User: The target is the immunity protein Imm1 from Prauserella, or possibly one domain of it.

Target sequence: MSTTLRAQPAYDVTTIPDADELLRIMDNVNRELARPPEAGVVWELYSGEDGEHVLVVGIRGDRGCLSWAEPSELQLPVNGLNVEPVEYFTWDGHQYDQDPGSEVPIETMHAAVREYVTTRQRPTCVQWVAAPP

Starting minibinder, 88 residues: MERSDMSPKVAAALLINRLERDLRRIVRENPGDEELIEEAREEIEEGIEELEELAEDEEASVDDVFEEYYDFIRNSVLRRRYRFYRPR

Modelled complex:
């Protein structure tokens, strides 16, 4: 049995055997990380040596956030919930605000994380749109 | 922070994505301020070029890449727009 996953600001999903363990760690960090009121916590998920395709995921109260970054393009969920940018922080304390249109119900973020860990491809459980210029 | 499994190339790519999103934010928050937007674009493009150079440097470590990013943030138009909660 490999060692338990630990809190990190970014995860290589090729090394993660169980998405639910990752989600549990994210929930724990969300509870424990000191940050401004109403700010979320955000992580970067990548696949092996490919840092150019990144699933950015976060937690803010009963919402999650999702974006898919690729070279020269940021993609956001269709019908994202937030009209304004929202303050998020990485586990190591860097501000990384999330775009308007990036927030989803928390269960959608969970589904996207589970799918990405399994497939290592942009989650299909989410419909994506290019972020406005 | 444990980043030993990440390569410098991956680290640079992640941080370049953050800088590109920072530029989006500046453009969105300052509509019509063409001088500020152009200054920010030039600075962020330079920061991206530095990260790309480090990503190709066989002697660079992941820590070097992150330190370049932190130094850029602290010395650029972004320095007053972000807070750091990292313990010393």
């Amino acid at each position: 049995m490999s060692t338990t996953l630990r809190a990190q600001p970014a995860y290589d999903v090729t090394t993660i055997p169980d998405a639910d363990e990752l989600l549990r760690i994210m929930d724990n960090v969300n509870r424990e990380l000191a940050r401004p009121p109403e700010a979320g916590v955000v992580w970067e998920l990548y696949s092996g040596e490919d840092g150019e395709h990144v699933l950015v995921v976060g937690i803010r109260g009963d919402r999650g956030c999702l974006s898919w970054a690729e070279p020269s393009e940021l993609q956001l969920p269709v019908n994202g919930l937030n009209v304004e940018p929202v303050e998020y922080f990485t586990w190591d304390g860097h501000q990384y605000d999330q775009d308007p249109g990036s927030e989803v119900p928390i269960e959608t973020m969970h589904a996207a994380v589970r799918e990405y860990v399994t497939t290592r491809q942009r989650p299909t459980c989410v419909q994506w749109v290019a972020a406005p210029p | 922070m444990e980043r030993s499994d990440m390569s410098p190339k991956v680290a640079a790519a992640l941080l370049i994505n953050r800088l590109e999103r920072d530029l989006r934010r500046i453009v969105r928050e300052n509509p019509g301020d063409e001088e500020l937007i152009e200054e920010a674009r030039e600075e962020i493009e330079e920061g991206i070029e530095e990260l790309e150079e480090l990503a190709e440097d066989e002697e660079a470590s992941v820590d070097d890449v992150f330190e370049e990013y932190y130094d850029f943030i602290r010395n650029s138009v972004l320095r007053r727009r972000y807070r750091f909660y990292r313990p010393r």

What is the site like?

Expert: It spans strands and loops, mixing acidic target residues (E44, D97, D99) with aromatic ones (Y46, F89, H94, Y96). The binder lays its first helix across it, and its C-terminal loop meets the target around F89 to Q95. All structures and binding effects here are computed predictions rather than measurements. Each variant is compared with the parent sequence, the best design so far.

User: What do R25M and R83Q do? Binder R25 forms a salt bridge with target D97, while R83 pairs with target E87 and touches P36 and F89.

Expert: The variant ranks about the same. M25 rests against target P85 and D99, and Q83 keeps only a backbone hydrogen bond to Q95. Both salt bridges appear dispensable.

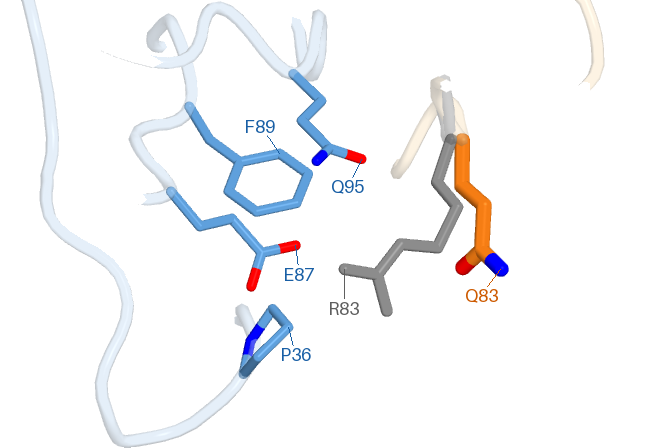
R83Q near target P36, E87, F89 and Q95, with the old side chain gray, the new one orange and target residues blue. Only one of the repeated predictions is pictured each time, with dashes for its possible hydrogen bonds; some don't hold up in repeat predictions, and the text doesn't count them.

User: And M1N, Y70R and R86D? Binder M1 touches target W91 and D92, Y70 touches H94, and R86 touches D92.

Expert: No real change is predicted. R70 still meets target H94, while N1 and D86 make no lasting contact, suggesting that the binder's ends contribute little through these side chains.

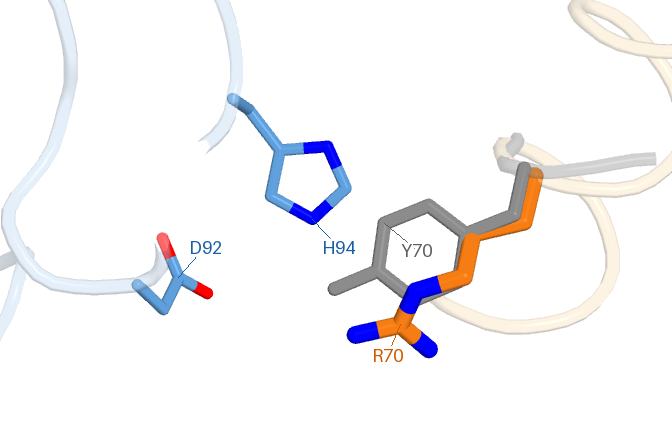
Y70R beside target D92 and H94.

User: What about E29R with R86G? Binder E29 only grazes target P85, and R86 lies against D92.

Expert: The pair is expected neither to help nor to hurt. R29 gains a salt bridge with target D97, while G86 just brushes L33 and A34. Some contacts with target D92, H94 and Q95 fade elsewhere, so gains and losses may cancel.

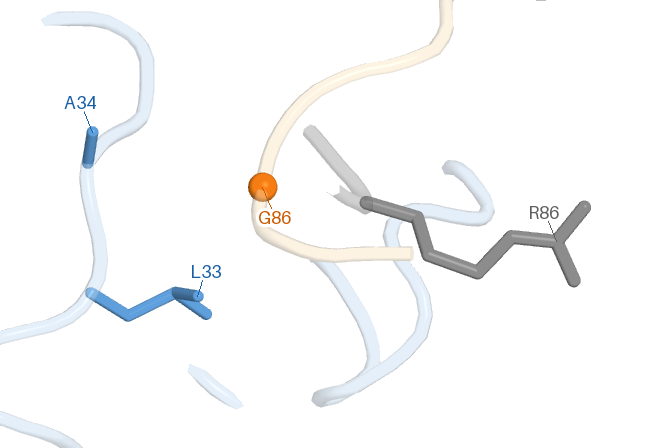
R86G near target L33 and A34, with the old binder laid onto the new pose.

User: Take R21K, E29P and R86T. Binder R21 hydrogen-bonds to target S67, Y96 and Q98, touches L74 and pairs with D99. E29 skims target P85, and R86 meets D92.

Expert: This ranks far worse. K21 keeps target S67 and D99 and still leans on Y96, but loses L74 and the other hydrogen bonds. P29 makes no steady contact, and T86 grazes target A34. Lysine's smaller head may cover the site poorly, but proline could also distort the first helix.

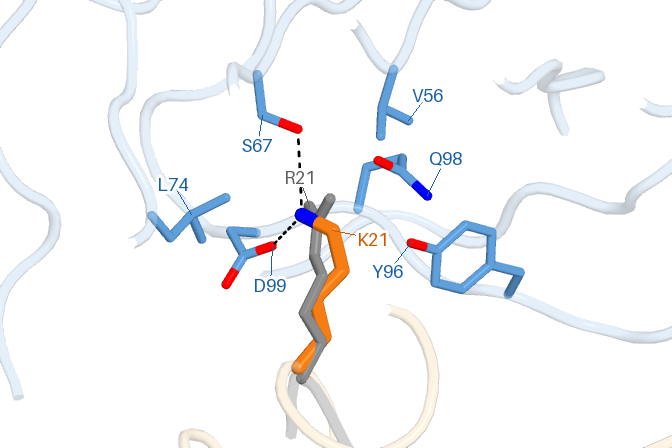
R21K among target S67, L74, Y96, Q98 and D99.

User: How do R18Q and R28L fare? Binder R18 pairs with target E44 and lies on Y96; R28 pairs with D99 and rests against P85 and P100.

Expert: They are predicted to weaken binding greatly. Q18 retains target Y96 but offers E44 only a hydrogen bond, and L28 touches P133 instead. Shortening and neutralizing both arginines probably loosens the helix, though their shares cannot be separated.

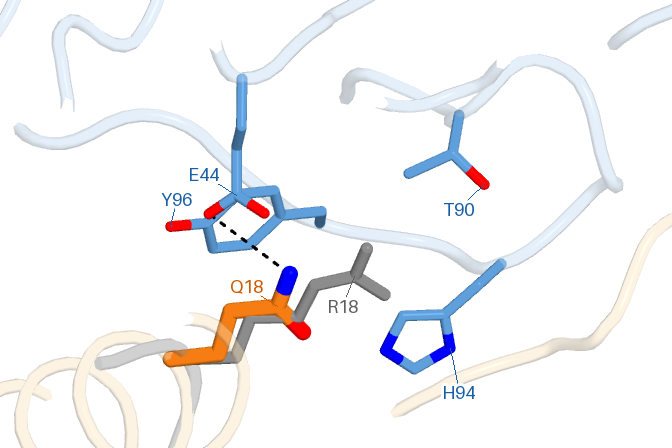
R18Q near target E44, H94 and Y96.

User: Consider R18D, R24K and Y85L. Binder R18 meets target E44 and Y96, and R24 touches L74 and hydrogen-bonds to the P132 backbone. Y85 lies against target R35, P36 and F89, with a backbone bond to G93.

Expert: The variant ranks far worse, and no reliable placement emerges, so its contacts are unknown. Aspartate could repel target E44, and leucine offers less surface than tyrosine, but these remain guesses.

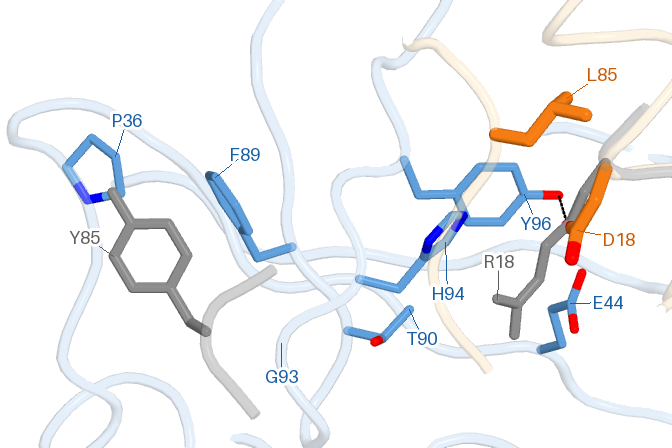
R18D and Y85L with target P36, E44, F89 and Y96.

User: What of R25E and R83L? These replace the binder arginines paired with target D97 and E87.

Expert: The ranking hardly moves. E25 puts a like charge near target D97, and L83 keeps just the backbone bond to Q95. That bond needs no particular side chain, which may explain why both glutamine and leucine are tolerated.

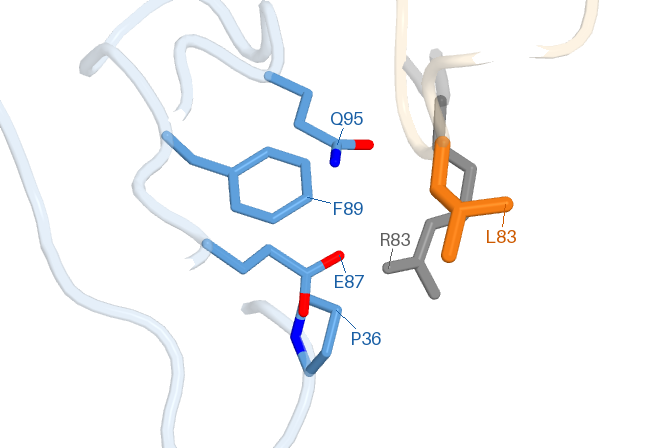
R83L near target P36, E87, F89 and Q95.

User: And L14R with R24S? Binder L14 nestles against target E44, Y46 and V54, while R24 reaches L74 and P132.

Expert: They are expected to hurt badly. R14 forms a salt bridge with target E44 but abandons Y46 and V54, and S24 merely brushes P133. Hydrogen bonds to target E49, S67 and Y96 also disappear. The added charge seemingly cannot repay the lost packing, although either substitution could be responsible.

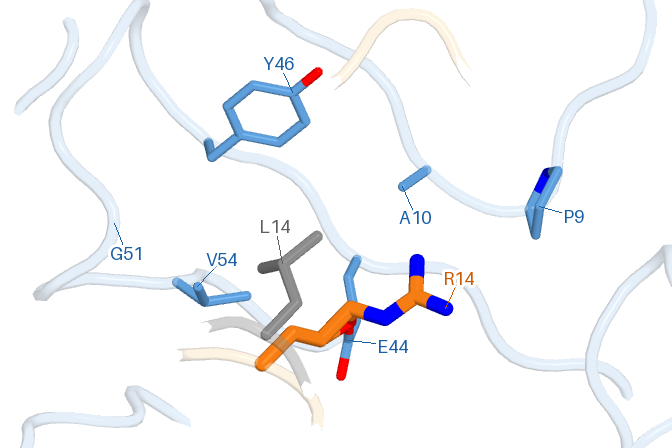
L14R beside target E44, Y46 and V54.

User: What happens with M1Y, R18W and R81S? Binder M1 touches target W91 and D92, R18 meets E44 and Y96, and R81 grazes Q95.

Expert: Predicted binding is about unchanged. W18 hydrogen-bonds to target E44 and spreads over H94 and Y96. Y1 keeps target D92, and S81 still grazes Q95. A large, flat hydrogen-bond donor can apparently stand in for arginine at binder position 18, even without charge.

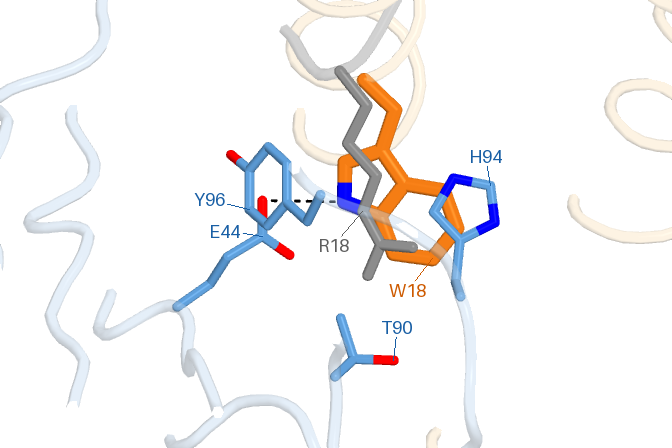
R18W near target E44, H94 and Y96.

User: How about R18H and R21Q? Both binder arginines lie on target Y96, with R18 paired to E44 and R21 to D99.

Expert: That variant ranks worse. H18 hydrogen-bonds to target E44 and touches Y96, while Q21 retains only Y96, giving up S67, L74, Q98 and D99. These shorter side chains probably replace too little of what the arginines supply.

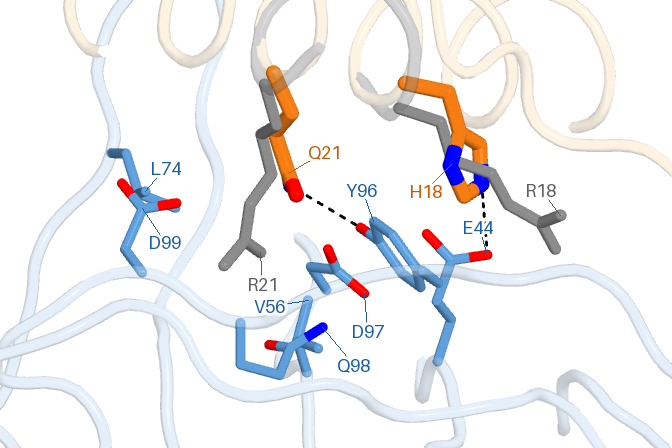
R21Q and R18H around target E44, L74, Y96 and D99.

User: What do M1L and E2R do? Binder M1 sits against target W91 and D92; E2 touches R6 and makes a backbone hydrogen bond to Q8.

Expert: They rank level with the parent sequence. L1 preserves the methionine's contacts, while R2 has no settled partner. The binder's N-terminal tip again looks forgiving.

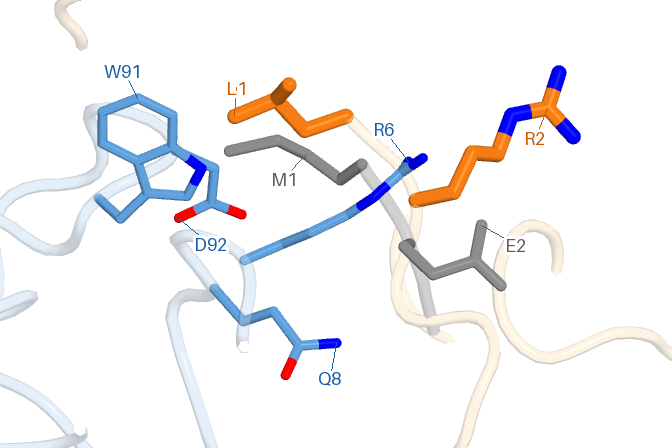
M1L and E2R near target R6, Q8, W91 and D92.

User: Take E2D, R18K and Y82F. Binder E2 meets target R6 and Q8, R18 meets E44 and Y96, and Y82 touches Q95.

Expert: A large weakening of binding is predicted, with no dependable model of the complex. Lysine keeps the charge but lacks the flat face that arginine and tryptophan share. That may matter, though the other substitutions cannot be excluded.

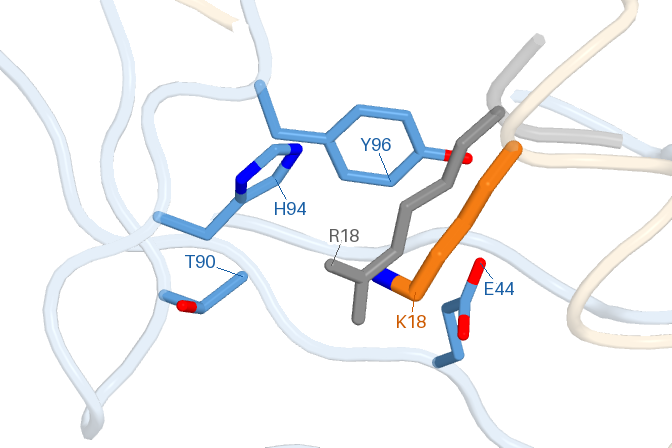
R18K with target E44, H94 and Y96.

User: And R18S, R25Y and Y70L? Binder R18 engages target E44 and Y96, R25 pairs with D97, and Y70 rests on H94.

Expert: These rank far worse, and the binder's placement is too uncertain to read contacts. Since binder positions 25 and 70 tolerate other changes, suspicion falls on the small serine, although nothing isolates it.

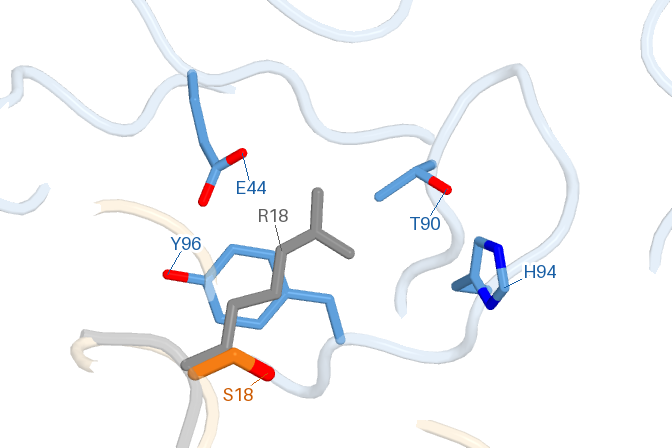
R18S near target E44, H94 and Y96, with the variant laid onto the earlier design's pose.

User: What about A13T and F66Y? Binder A13 touches target G51, while F66, in the third helix, has no steady target contact.

Expert: The variant ranks better and becomes the parent sequence, carrying both substitutions forward. T13 keeps the contact with target G51 and adds a hydrogen bond to its backbone, which glycine leaves accessible. That is a plausible source of the gain, but Y66, still without a target partner, could act through the binder's fold.

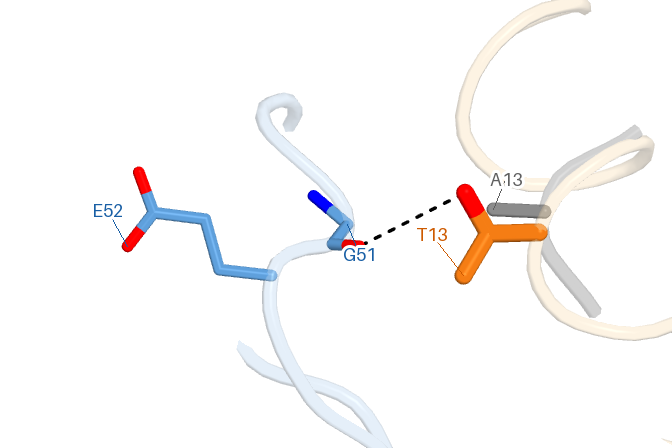
A13T beside target G51 and E52.

User: How do M6V, R21F and Y82A fare? Binder M6 touches target Y46, R21 engages S67, L74, Y96, Q98 and D99, and Y82 touches Q95.

Expert: They are expected to hurt severely. The binder shifts: F21 lands by target P85, D99 and P100, V6 meets Y46 and V54, and A82 loses contact. Binder V10 and T13 also leave their partners. The rearrangement probably underlies the drop, but no single substitution can be blamed.

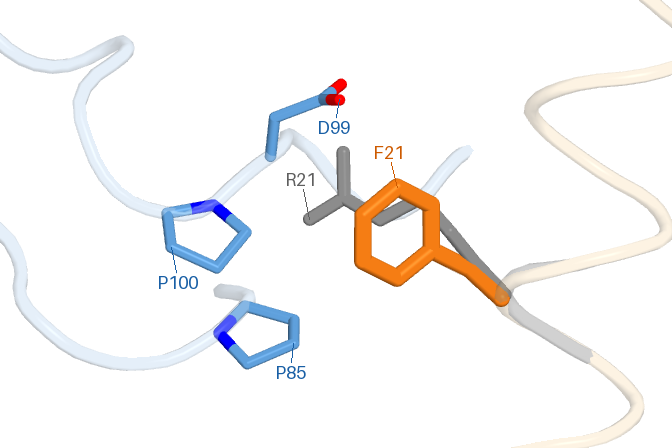
R21F near target P85, D99 and P100, with the old binder laid onto the new pose.

User: Consider N17I, R21F and E52K. Binder N17 hydrogen-bonds to target Y96, R21 has its network around Y96 and D99, and binder E52 has no steady target contact.

Expert: This combination is predicted to strengthen binding, and all three substitutions enter the parent sequence. I17 fits against target V54, A69, E70 and P71, while F21 lies on L74 and Y96. K52 stays out of contact. Binder T13 and I16 now reach target P71, and binder E20 bonds to the S72 backbone. Broader nonpolar packing plausibly outweighs the lost polar bonds. Since R21F appears in both a losing and a winning variant, its effect may depend on its companions.

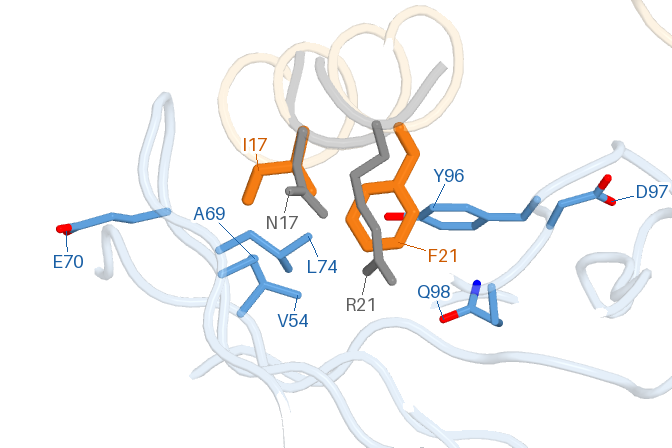
R21F and N17I against target V54, A69, E70, L74 and Y96.

User: What of M6V with F72P? Binder M6 touches target Y46, and F72, in the third helix, makes no lasting target contact.

Expert: The pair ranks far worse. V6 still touches target Y46, P72 has no partner, and binder S7 loses its bond to the target E49 backbone. Those changes explain little. Proline may disrupt the helix, but M6V occurs in both this and another poor variant, so it remains suspect.

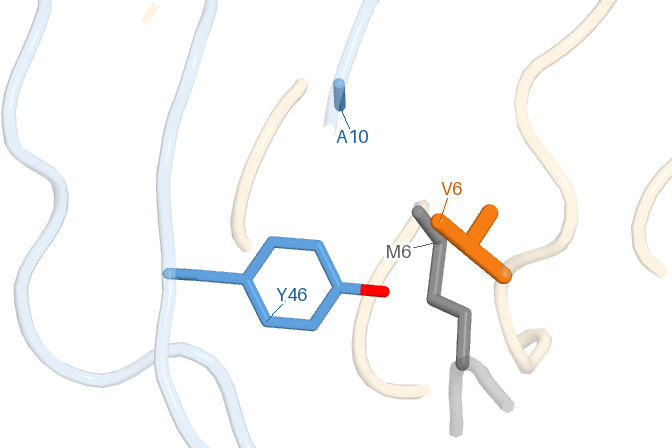
M6V near target A10 and Y46.

User: And I16F with R28F? Binder I16 touches target P71, while R28 pairs with D99 and rests against P85 and P100.

Expert: Weaker binding is predicted. F28 keeps both target prolines and adds E84, but loses the salt bridge. F16 still meets target P71, while binder T13 loses that contact and E20 loses its bond to S72. Either the missing charge or crowding near P71 could be the cause.

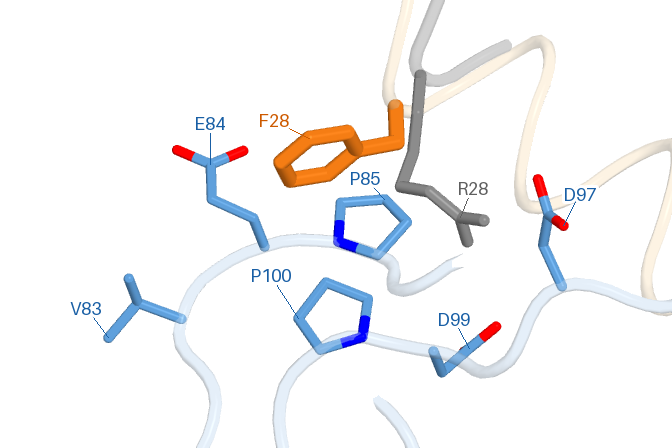
R28F near target E84, P85, D99 and P100.

User: Which design is best overall?

Expert: The one carrying A13T, N17I, R21F, E52K and F66Y. It ranks better than the start, and its interface is predicted with confidence.

Final sequence: MERSDMSPKVAATLLIIRLEFDLRRIVRENPGDEELIEEAREEIEEGIEELKELAEDEEASVDDVYEEYYDFIRNSVLRRRYRFYRPR

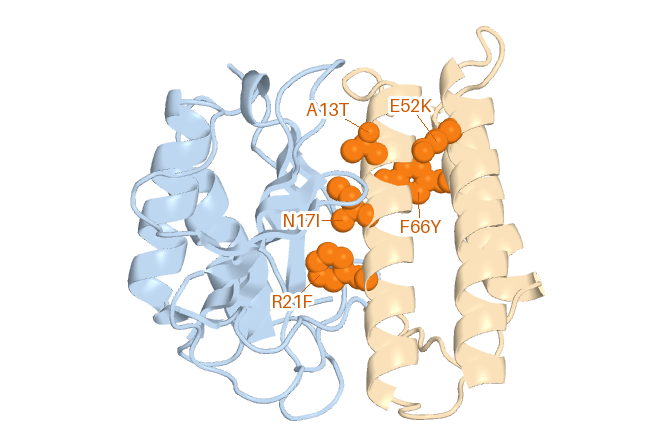
The whole final complex, with the target pale blue, the binder pale orange and side chains that differ from the start as orange spheres.

User: So what does this target want from a binder?

Expert: The predictions favor a first helix with a nonpolar middle supported by arginines, though every variant combines substitutions, so individual roles are inferred. Binder L14 covers target Y46 and V54, I17 covers A69 to P71, and F21, alongside I17, covers L74 and Y96. Threonine suits binder position 13, which ends up against target E52 and P71.

Binder position 18 seems to need a large, flat donor for target E44 and Y96, either arginine or tryptophan. Arginines at binder positions 24 and 28, both paired with target D99 in the final model, look worth keeping. So do binder M6, against target Y46, and Y85, against P36 and F89. Binder positions 1, 2, 25, 83 and 86 tolerate varied side chains.

The predictions argue against smaller residues or lysine at binder position 18, lysine or glutamine at 21, arginine at 14, and prolines within the helices.